The target is a DUF433 domain-containing protein from Protofrankia, and the sequence used here may represent a single domain of it. Its binding site combines helices and loops, presenting nonpolar side chains alongside several acidic residues and an arginine.

Target sequence: MRFTRITVNPAQMGGVPCPRGLRIPVATVVGTIADRMAVGEITSELPELTAEDVREALLFAAEAVREQQLPLLAGA

The binder is a nanobody, with this starting sequence: DVQLVESGGGLVQPGGSLRLSCAASGRPVSSINVGWFRQAPGKAREFVVAILKTGITLDAVSLEGRFTISRDNAKNTVYLQINSLRPEDTAVYYCASSEVPIYRGQVNESLFRYWGQGTLVTVSS

Folding the sequences together gives this model.
Amino acid sequence: MRFTRITVNPAQMGGVPCPRGLRIPVATVVGTIADRMAVGEITSELPELTAEDVREALLFAAEAVREQQLPLLAGA
Amino acid sequence: DVQLVESGGGLVQPGGSLRLSCAASGRPVSSINVGWFRQAPGKAREFVVAILKTGITLDAVSLEGRFTISRDNAKNTVYLQINSLRPEDTAVYYCASSEVPIYRGQVNESLFRYWGQGTLVTVSS
Repeated sequence: MRFTRITVNPAQMGGVPCPRGLRIPVATVVGTIADRMAVGEITSELPELTAEDVREALLFAAEAVREQQLPLLAGA
Repeated sequence: DVQLVESGGGLVQPGGSLRLSCAASGRPVSSINVGWFRQAPGKAREFVVAILKTGITLDAVSLEGRFTISRDNAKNTVYLQINSLRPEDTAVYYCASSEVPIYRGQVNESLFRYWGQGTLVTVSS
């Protein structure tokens, strides 16, 4: 699956994946869902994001986990 | 909505100390992440230190631990203690808040929704 909205730029935030070059890490987006924020709450707190950005960030994270073995304590 | 008001800025000598205050209203400080940013003349605004709603603190690596953040829930206020002040610490210091998760190494101003007006700290030799 190709992710048309996710960017990785070494000059931006140390190269962490971000939607559309925004300074909002995919990890933060995933965390908002884990905190049980509704999509409307997420976009209110991060007005630059759209619902499509949230969806693709989740899909990107799912693919990244599928392709890597992560230490149990990583990303906590 | 969260409202933030900074205070405590001023003129100090190198090596001195200051404590900045960020009085919050609208939400308890225990339910939000609160961070300090600063903007030196002619430079981009940069992250200094934050205290997350969990109580975990995050600091910018380049500041070598000279900046300490604390929270007083009863006064709904966050404090920034700045020690061993240097001329390069001269900046407008901003208090900002966020309700979204923030992780070490990934702090930046785009994650913060509400901002104070800023308070000027001047360190003169």

Residues are numbered sequentially along each chain, without antibody conventions. All structures and binding effects described here are computed predictions, and none is an experimental observation.

The starting nanobody meets the target through its third complementarity-determining region, CDR3. Each design is compared with the parent sequence, meaning the best one so far, and mutations are carried forward only where stated.

Changing Pro101 to Asn and Tyr103 to Trp is predicted to destabilize the complex. In the parent, the proline lies against target Gly31 and Thr32, its backbone hydrogen-bonded to Thr28, while the tyrosine covers target Ala27. The mutant cannot be placed reliably, and the two effects cannot be separated.

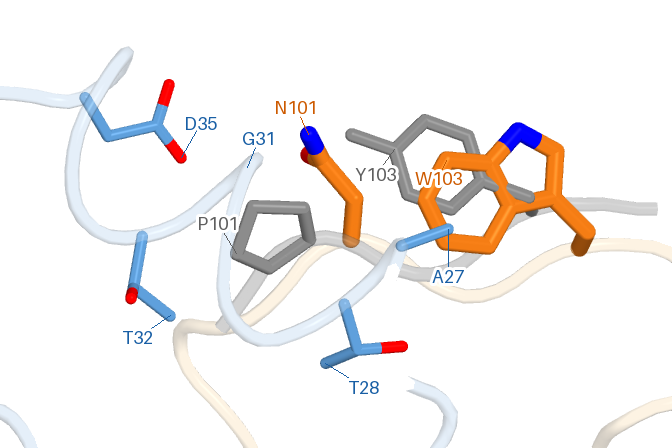
Pro101 to Asn and Tyr103 to Trp, with old side chains gray, new ones orange, and target residues, including Ala27, Thr28 and Thr32, blue. These views use one predicted model apiece and draw its polar contacts as dashes; the description keeps to bonds found in a majority of the models.

Mutating Glu99 to Arg is predicted to stabilize the complex. The glutamate sat close to the like charge of target Glu45, whereas arginine forms salt bridges with target Glu41 and Glu45, plus a backbone hydrogen bond to the latter. Exchanging repulsion for attraction probably explains the gain, and Arg99 joins the parent sequence.

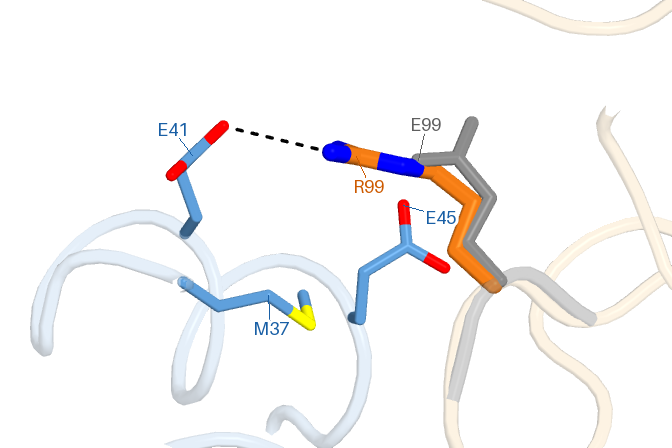
Glu99 to Arg beside target Met37, Glu41 and Glu45.

Val100 to Leu with Asn108 to Arg is predicted to be severely damaging. The valine nestles among target Thr28, Thr32 and Leu46, and the asparagine hydrogen-bonds to the backbone of target Arg23. Crowding by leucine or repulsion between arginines could be responsible, but no dependable binding geometry emerges to support either idea.

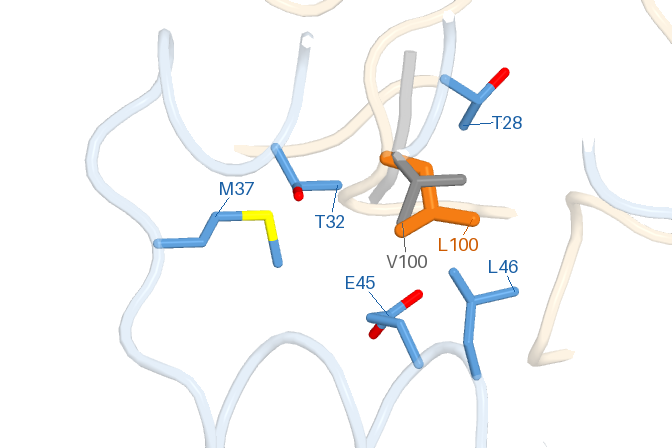
Val100 to Leu among target Thr28, Thr32 and Leu46.

For Ser98 to Lys, the prediction is strong destabilization. Serine only grazes target Glu45, and the mutant's placement is uncertain. Although lysine would complement that acid, this position may lack room for a long side chain.

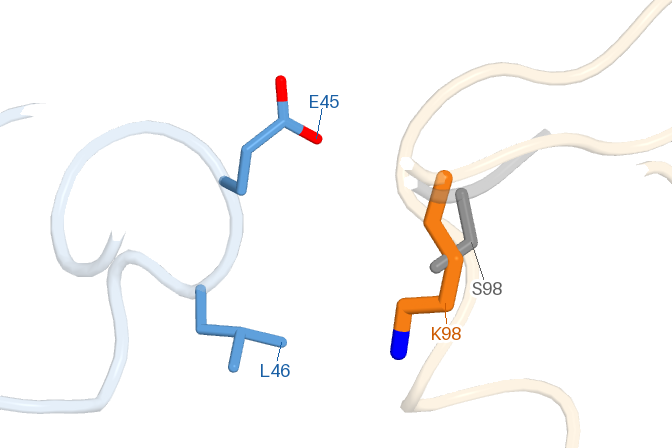
Ser98 to Lys near target Glu45 and Leu46.

Gln106 to Trp is predicted to be tolerated, with no clear benefit. The indole keeps glutamine's contacts with target Val16 and Pro25 and extends to Met13 and Ala27. Losses elsewhere may offset this: binder Pro101 gives up its hydrogen bond to target Thr28, and binder Leu111 parts from target Pro25.

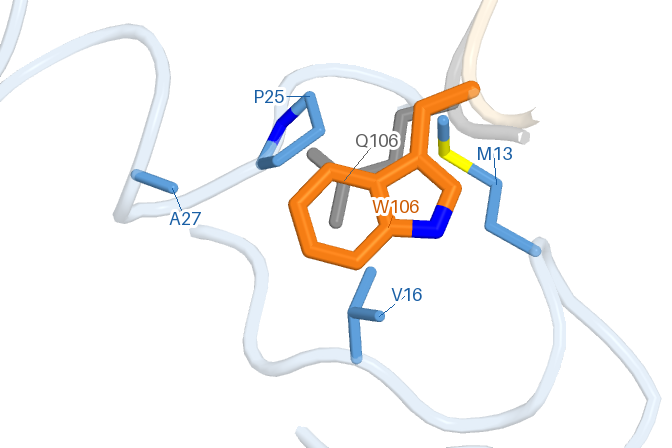
Gln106 to Trp with target Met13, Val16, Pro25 and Ala27.

A design combining Arg99 to His and Val100 to Met is predicted to destabilize the complex greatly. Histidine, shorter and mostly uncharged, still touches target Glu45 but loses arginine's salt bridges and backbone hydrogen bond. Methionine trades valine's contact with target Thr28 for Met37 and Glu45. Lost charge pairing is a plausible cause, though either mutation may contribute.

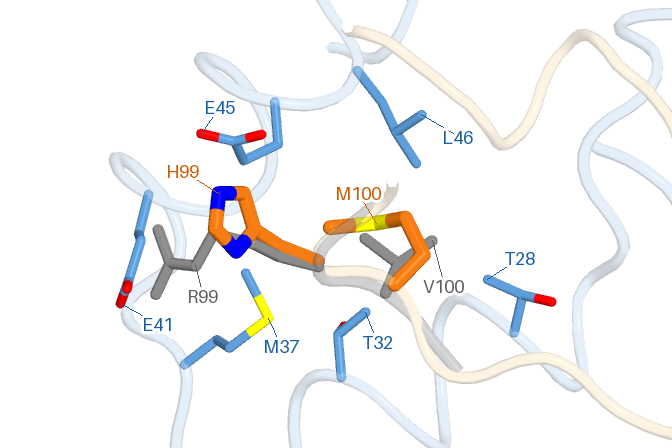
Arg99 to His and Val100 to Met near target Thr28, Met37, Glu41 and Glu45.

Together, Arg99 to Gly and Leu111 to Ala are predicted to be highly damaging. Glycine retains the backbone hydrogen bond to target Glu45 but cannot form salt bridges. Alanine relinquishes leucine's packing against target Ile24 and Pro25 and merely brushes Leu46. The hydrogen bond from binder Pro101 to target Thr28 also disappears, suggesting that the disturbance spreads along the loop.

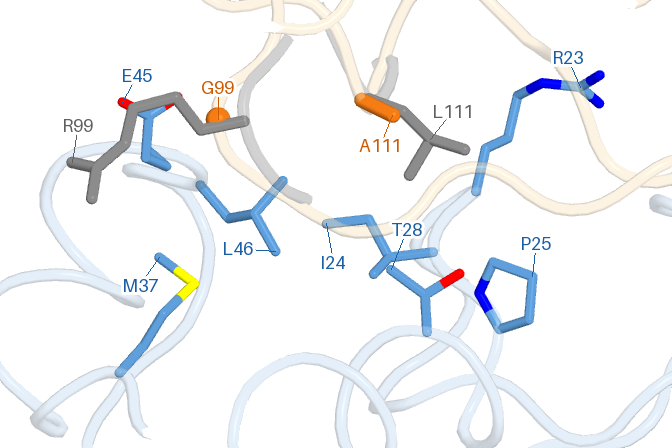
Arg99 to Gly and Leu111 to Ala with target Ile24, Pro25, Glu45 and Leu46.

Tyr103 to Ser is predicted to destabilize the complex. Tyrosine rests on target Ala27, while serine makes no lasting contact. Binder Gln106 also shifts from target Val16 to Met13, and binder Leu111 leaves target Pro25, so the ring may help to seat the rest of the loop.

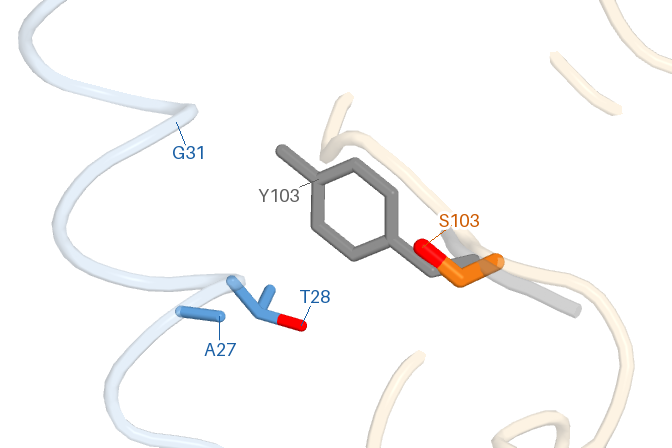
Tyr103 to Ser beside target Ala27, Thr28 and Gly31.

The single mutation Leu111 to Phe brings a large predicted destabilization. Phenylalanine keeps leucine's contacts with target Ile24 and Pro25 and adds Arg23 and Leu46, but binder Asn108 and Ser110 cease to pack against that arginine. The rigid ring appears to gain contacts at its neighbors' expense.

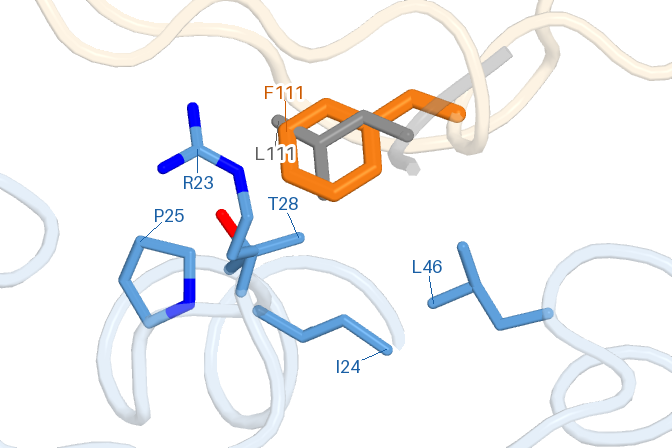
Leu111 to Phe among target Arg23, Ile24, Pro25 and Leu46.

Pairing Gln106 to Leu with Leu111 to Trp is predicted to be very damaging. Both original residues touch target Pro25, and the mutant finds no well-defined orientation. Excess bulk at binder position 111 would fit the phenylalanine result, although this design does not isolate it.

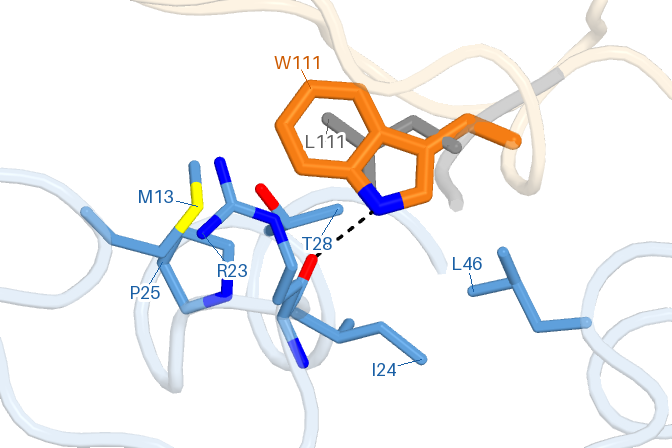
Leu111 to Trp near target Arg23, Ile24, Pro25 and Leu46.

Pro101 to Val with Asn108 to Ser is predicted to be advantageous. Valine preserves proline's contacts, adds a backbone hydrogen bond to target Thr32 and reaches Asp35. Unlike proline, it has an amide hydrogen to donate, which may explain the new bond. Serine keeps asparagine's hydrogen bond to the backbone of target Arg23 and also touches Met13. Elsewhere, target Glu45 loses both the nearby like charge of binder Asp1 and, in this model, its salt bridge with binder Arg99. Both mutations enter the parent sequence, their separate contributions unknown.

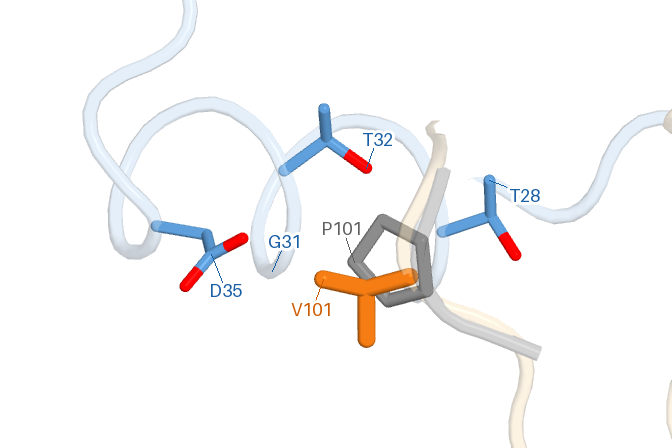
Pro101 to Val against target Thr28, Gly31, Thr32 and Asp35.

With Ser110 to Asp and Leu111 to Gln, the complex is predicted to be far less stable. The serine lay against target Arg23, and the leucine against target Ile24 and Pro25. The new contacts are uncertain, but a polar amide may be a poor partner for that nonpolar patch.

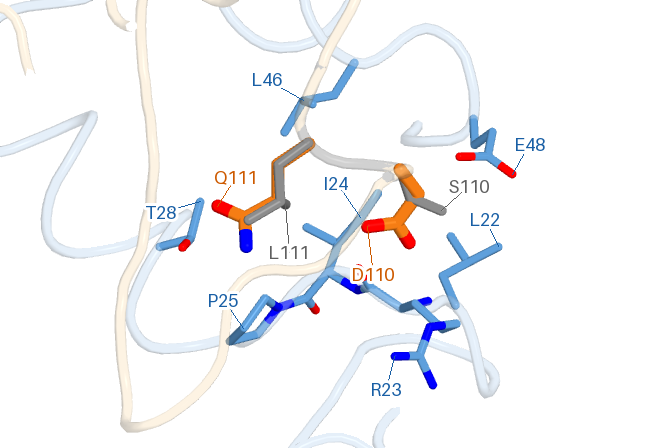
Ser110 to Asp and Leu111 to Gln, overlaid on the parent's pose, near target Arg23, Ile24 and Pro25.

Glu109 to Asp and Ser110 to Ala are jointly predicted to stabilize the complex. Glutamate had no persistent partner, whereas the shorter aspartate forms a salt bridge with target Arg23. Alanine touches that arginine just as serine did. The bridge is a likely contributor, though neither mutation is tested alone, and both pass into the parent sequence.

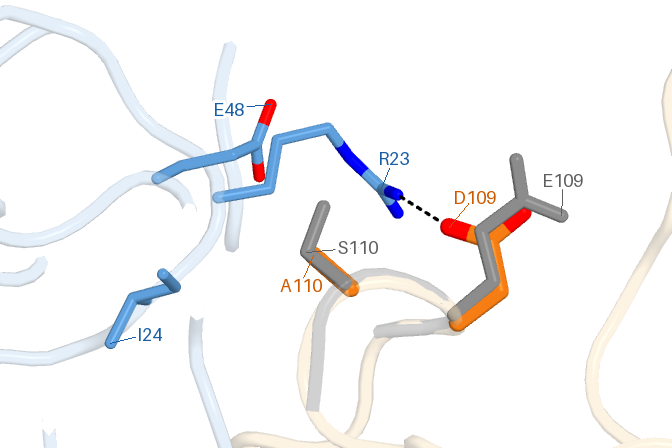
Glu109 to Asp and Ser110 to Ala beside target Arg23, Ile24 and Glu48.

Tyr103 to Phe with Arg104 to Pro is predicted to be about neutral. Phenylalanine covers target Ala27 as tyrosine does, suggesting that the hydroxyl is dispensable. Neither residue at binder position 104 engages the target consistently.

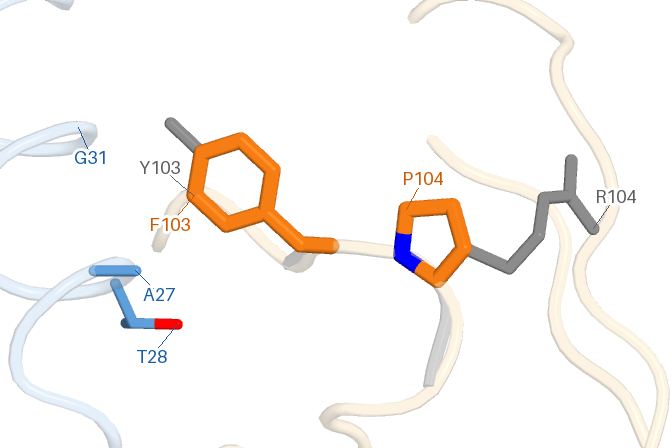
Tyr103 to Phe and Arg104 to Pro near target Ala27, Thr28 and Gly31.

On its own, Gln106 to Leu leaves predicted stability essentially unchanged. Both side chains lie against target Val16 and Pro25. This tolerance points toward Trp111 as the trouble in the earlier pairing, although the parent sequence has since changed.

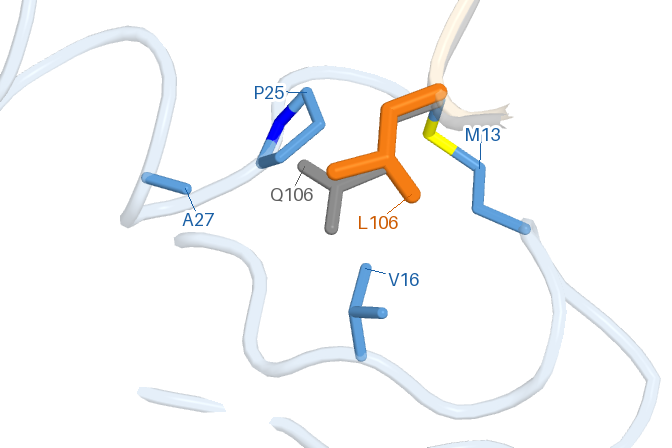
Gln106 to Leu with target Met13, Val16, Pro25 and Ala27.

In CDR2, Lys53 to Arg is predicted to be tolerated without clear gain. The parent's lysine forms a salt bridge with target Asp35, and arginine reproduces it, so either positive charge seems to serve.

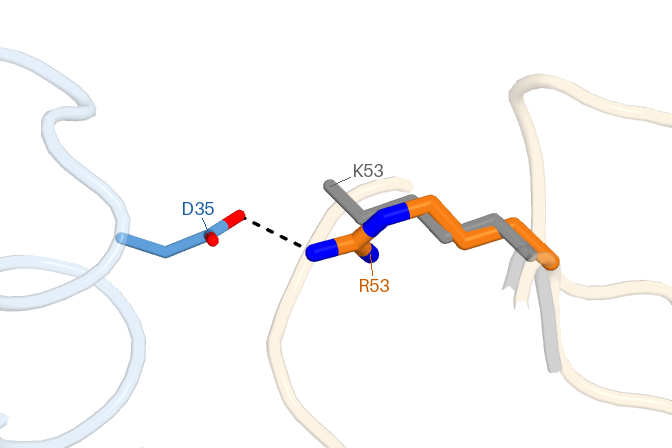
Lys53 to Arg beside target Asp35.

The best design overall carries Glu99 to Arg, Pro101 to Val, Asn108 to Ser, Glu109 to Asp and Ser110 to Ala. It is predicted to form a far more stable complex than the starting nanobody, with a confidently modelled interface in which binder Arg99 bridges to both target Glu41 and Glu45.

Final sequence: DVQLVESGGGLVQPGGSLRLSCAASGRPVSSINVGWFRQAPGKAREFVVAILKTGITLDAVSLEGRFTISRDNAKNTVYLQINSLRPEDTAVYYCASSRVVIYRGQVSDALFRYWGQGTLVTVSS

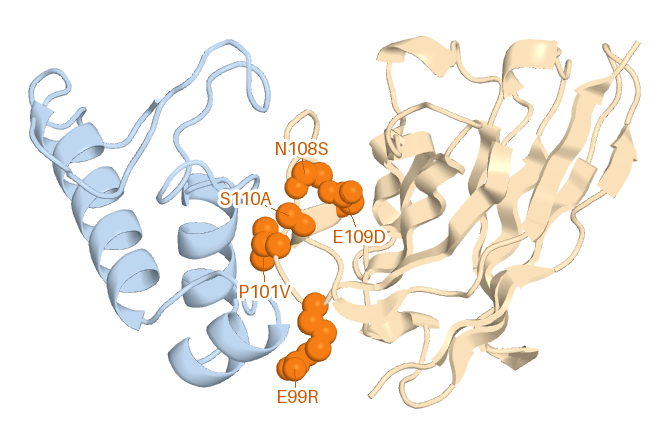
The whole final complex, with the target pale blue, the binder pale orange, and side chains that differ from the start as orange spheres.

Against this target, the predictions favor well-placed complementary charges: binder Arg99 facing target Glu41 and Glu45, binder Asp109 facing target Arg23, and lysine or arginine at binder position 53 facing target Asp35. They also favor aliphatic side chains of modest size, with binder Val100 and Val101 around target Thr28 and Thr32, and binder Leu111 on target Ile24 and Pro25. Elsewhere in CDR3, tyrosine or phenylalanine suits position 103, small residues suit 108 and 110, and 106 accepts glutamine, leucine or tryptophan.

The predictions argue against glutamate at binder position 99, lysine at 98, serine at 103 and aromatic bulk at 111. With less certainty, because the mutations come in pairs, they also discourage enlarging Val100 or making position 111 small or polar. Additional contacts offer no predicted benefit here when they displace those the loop already makes.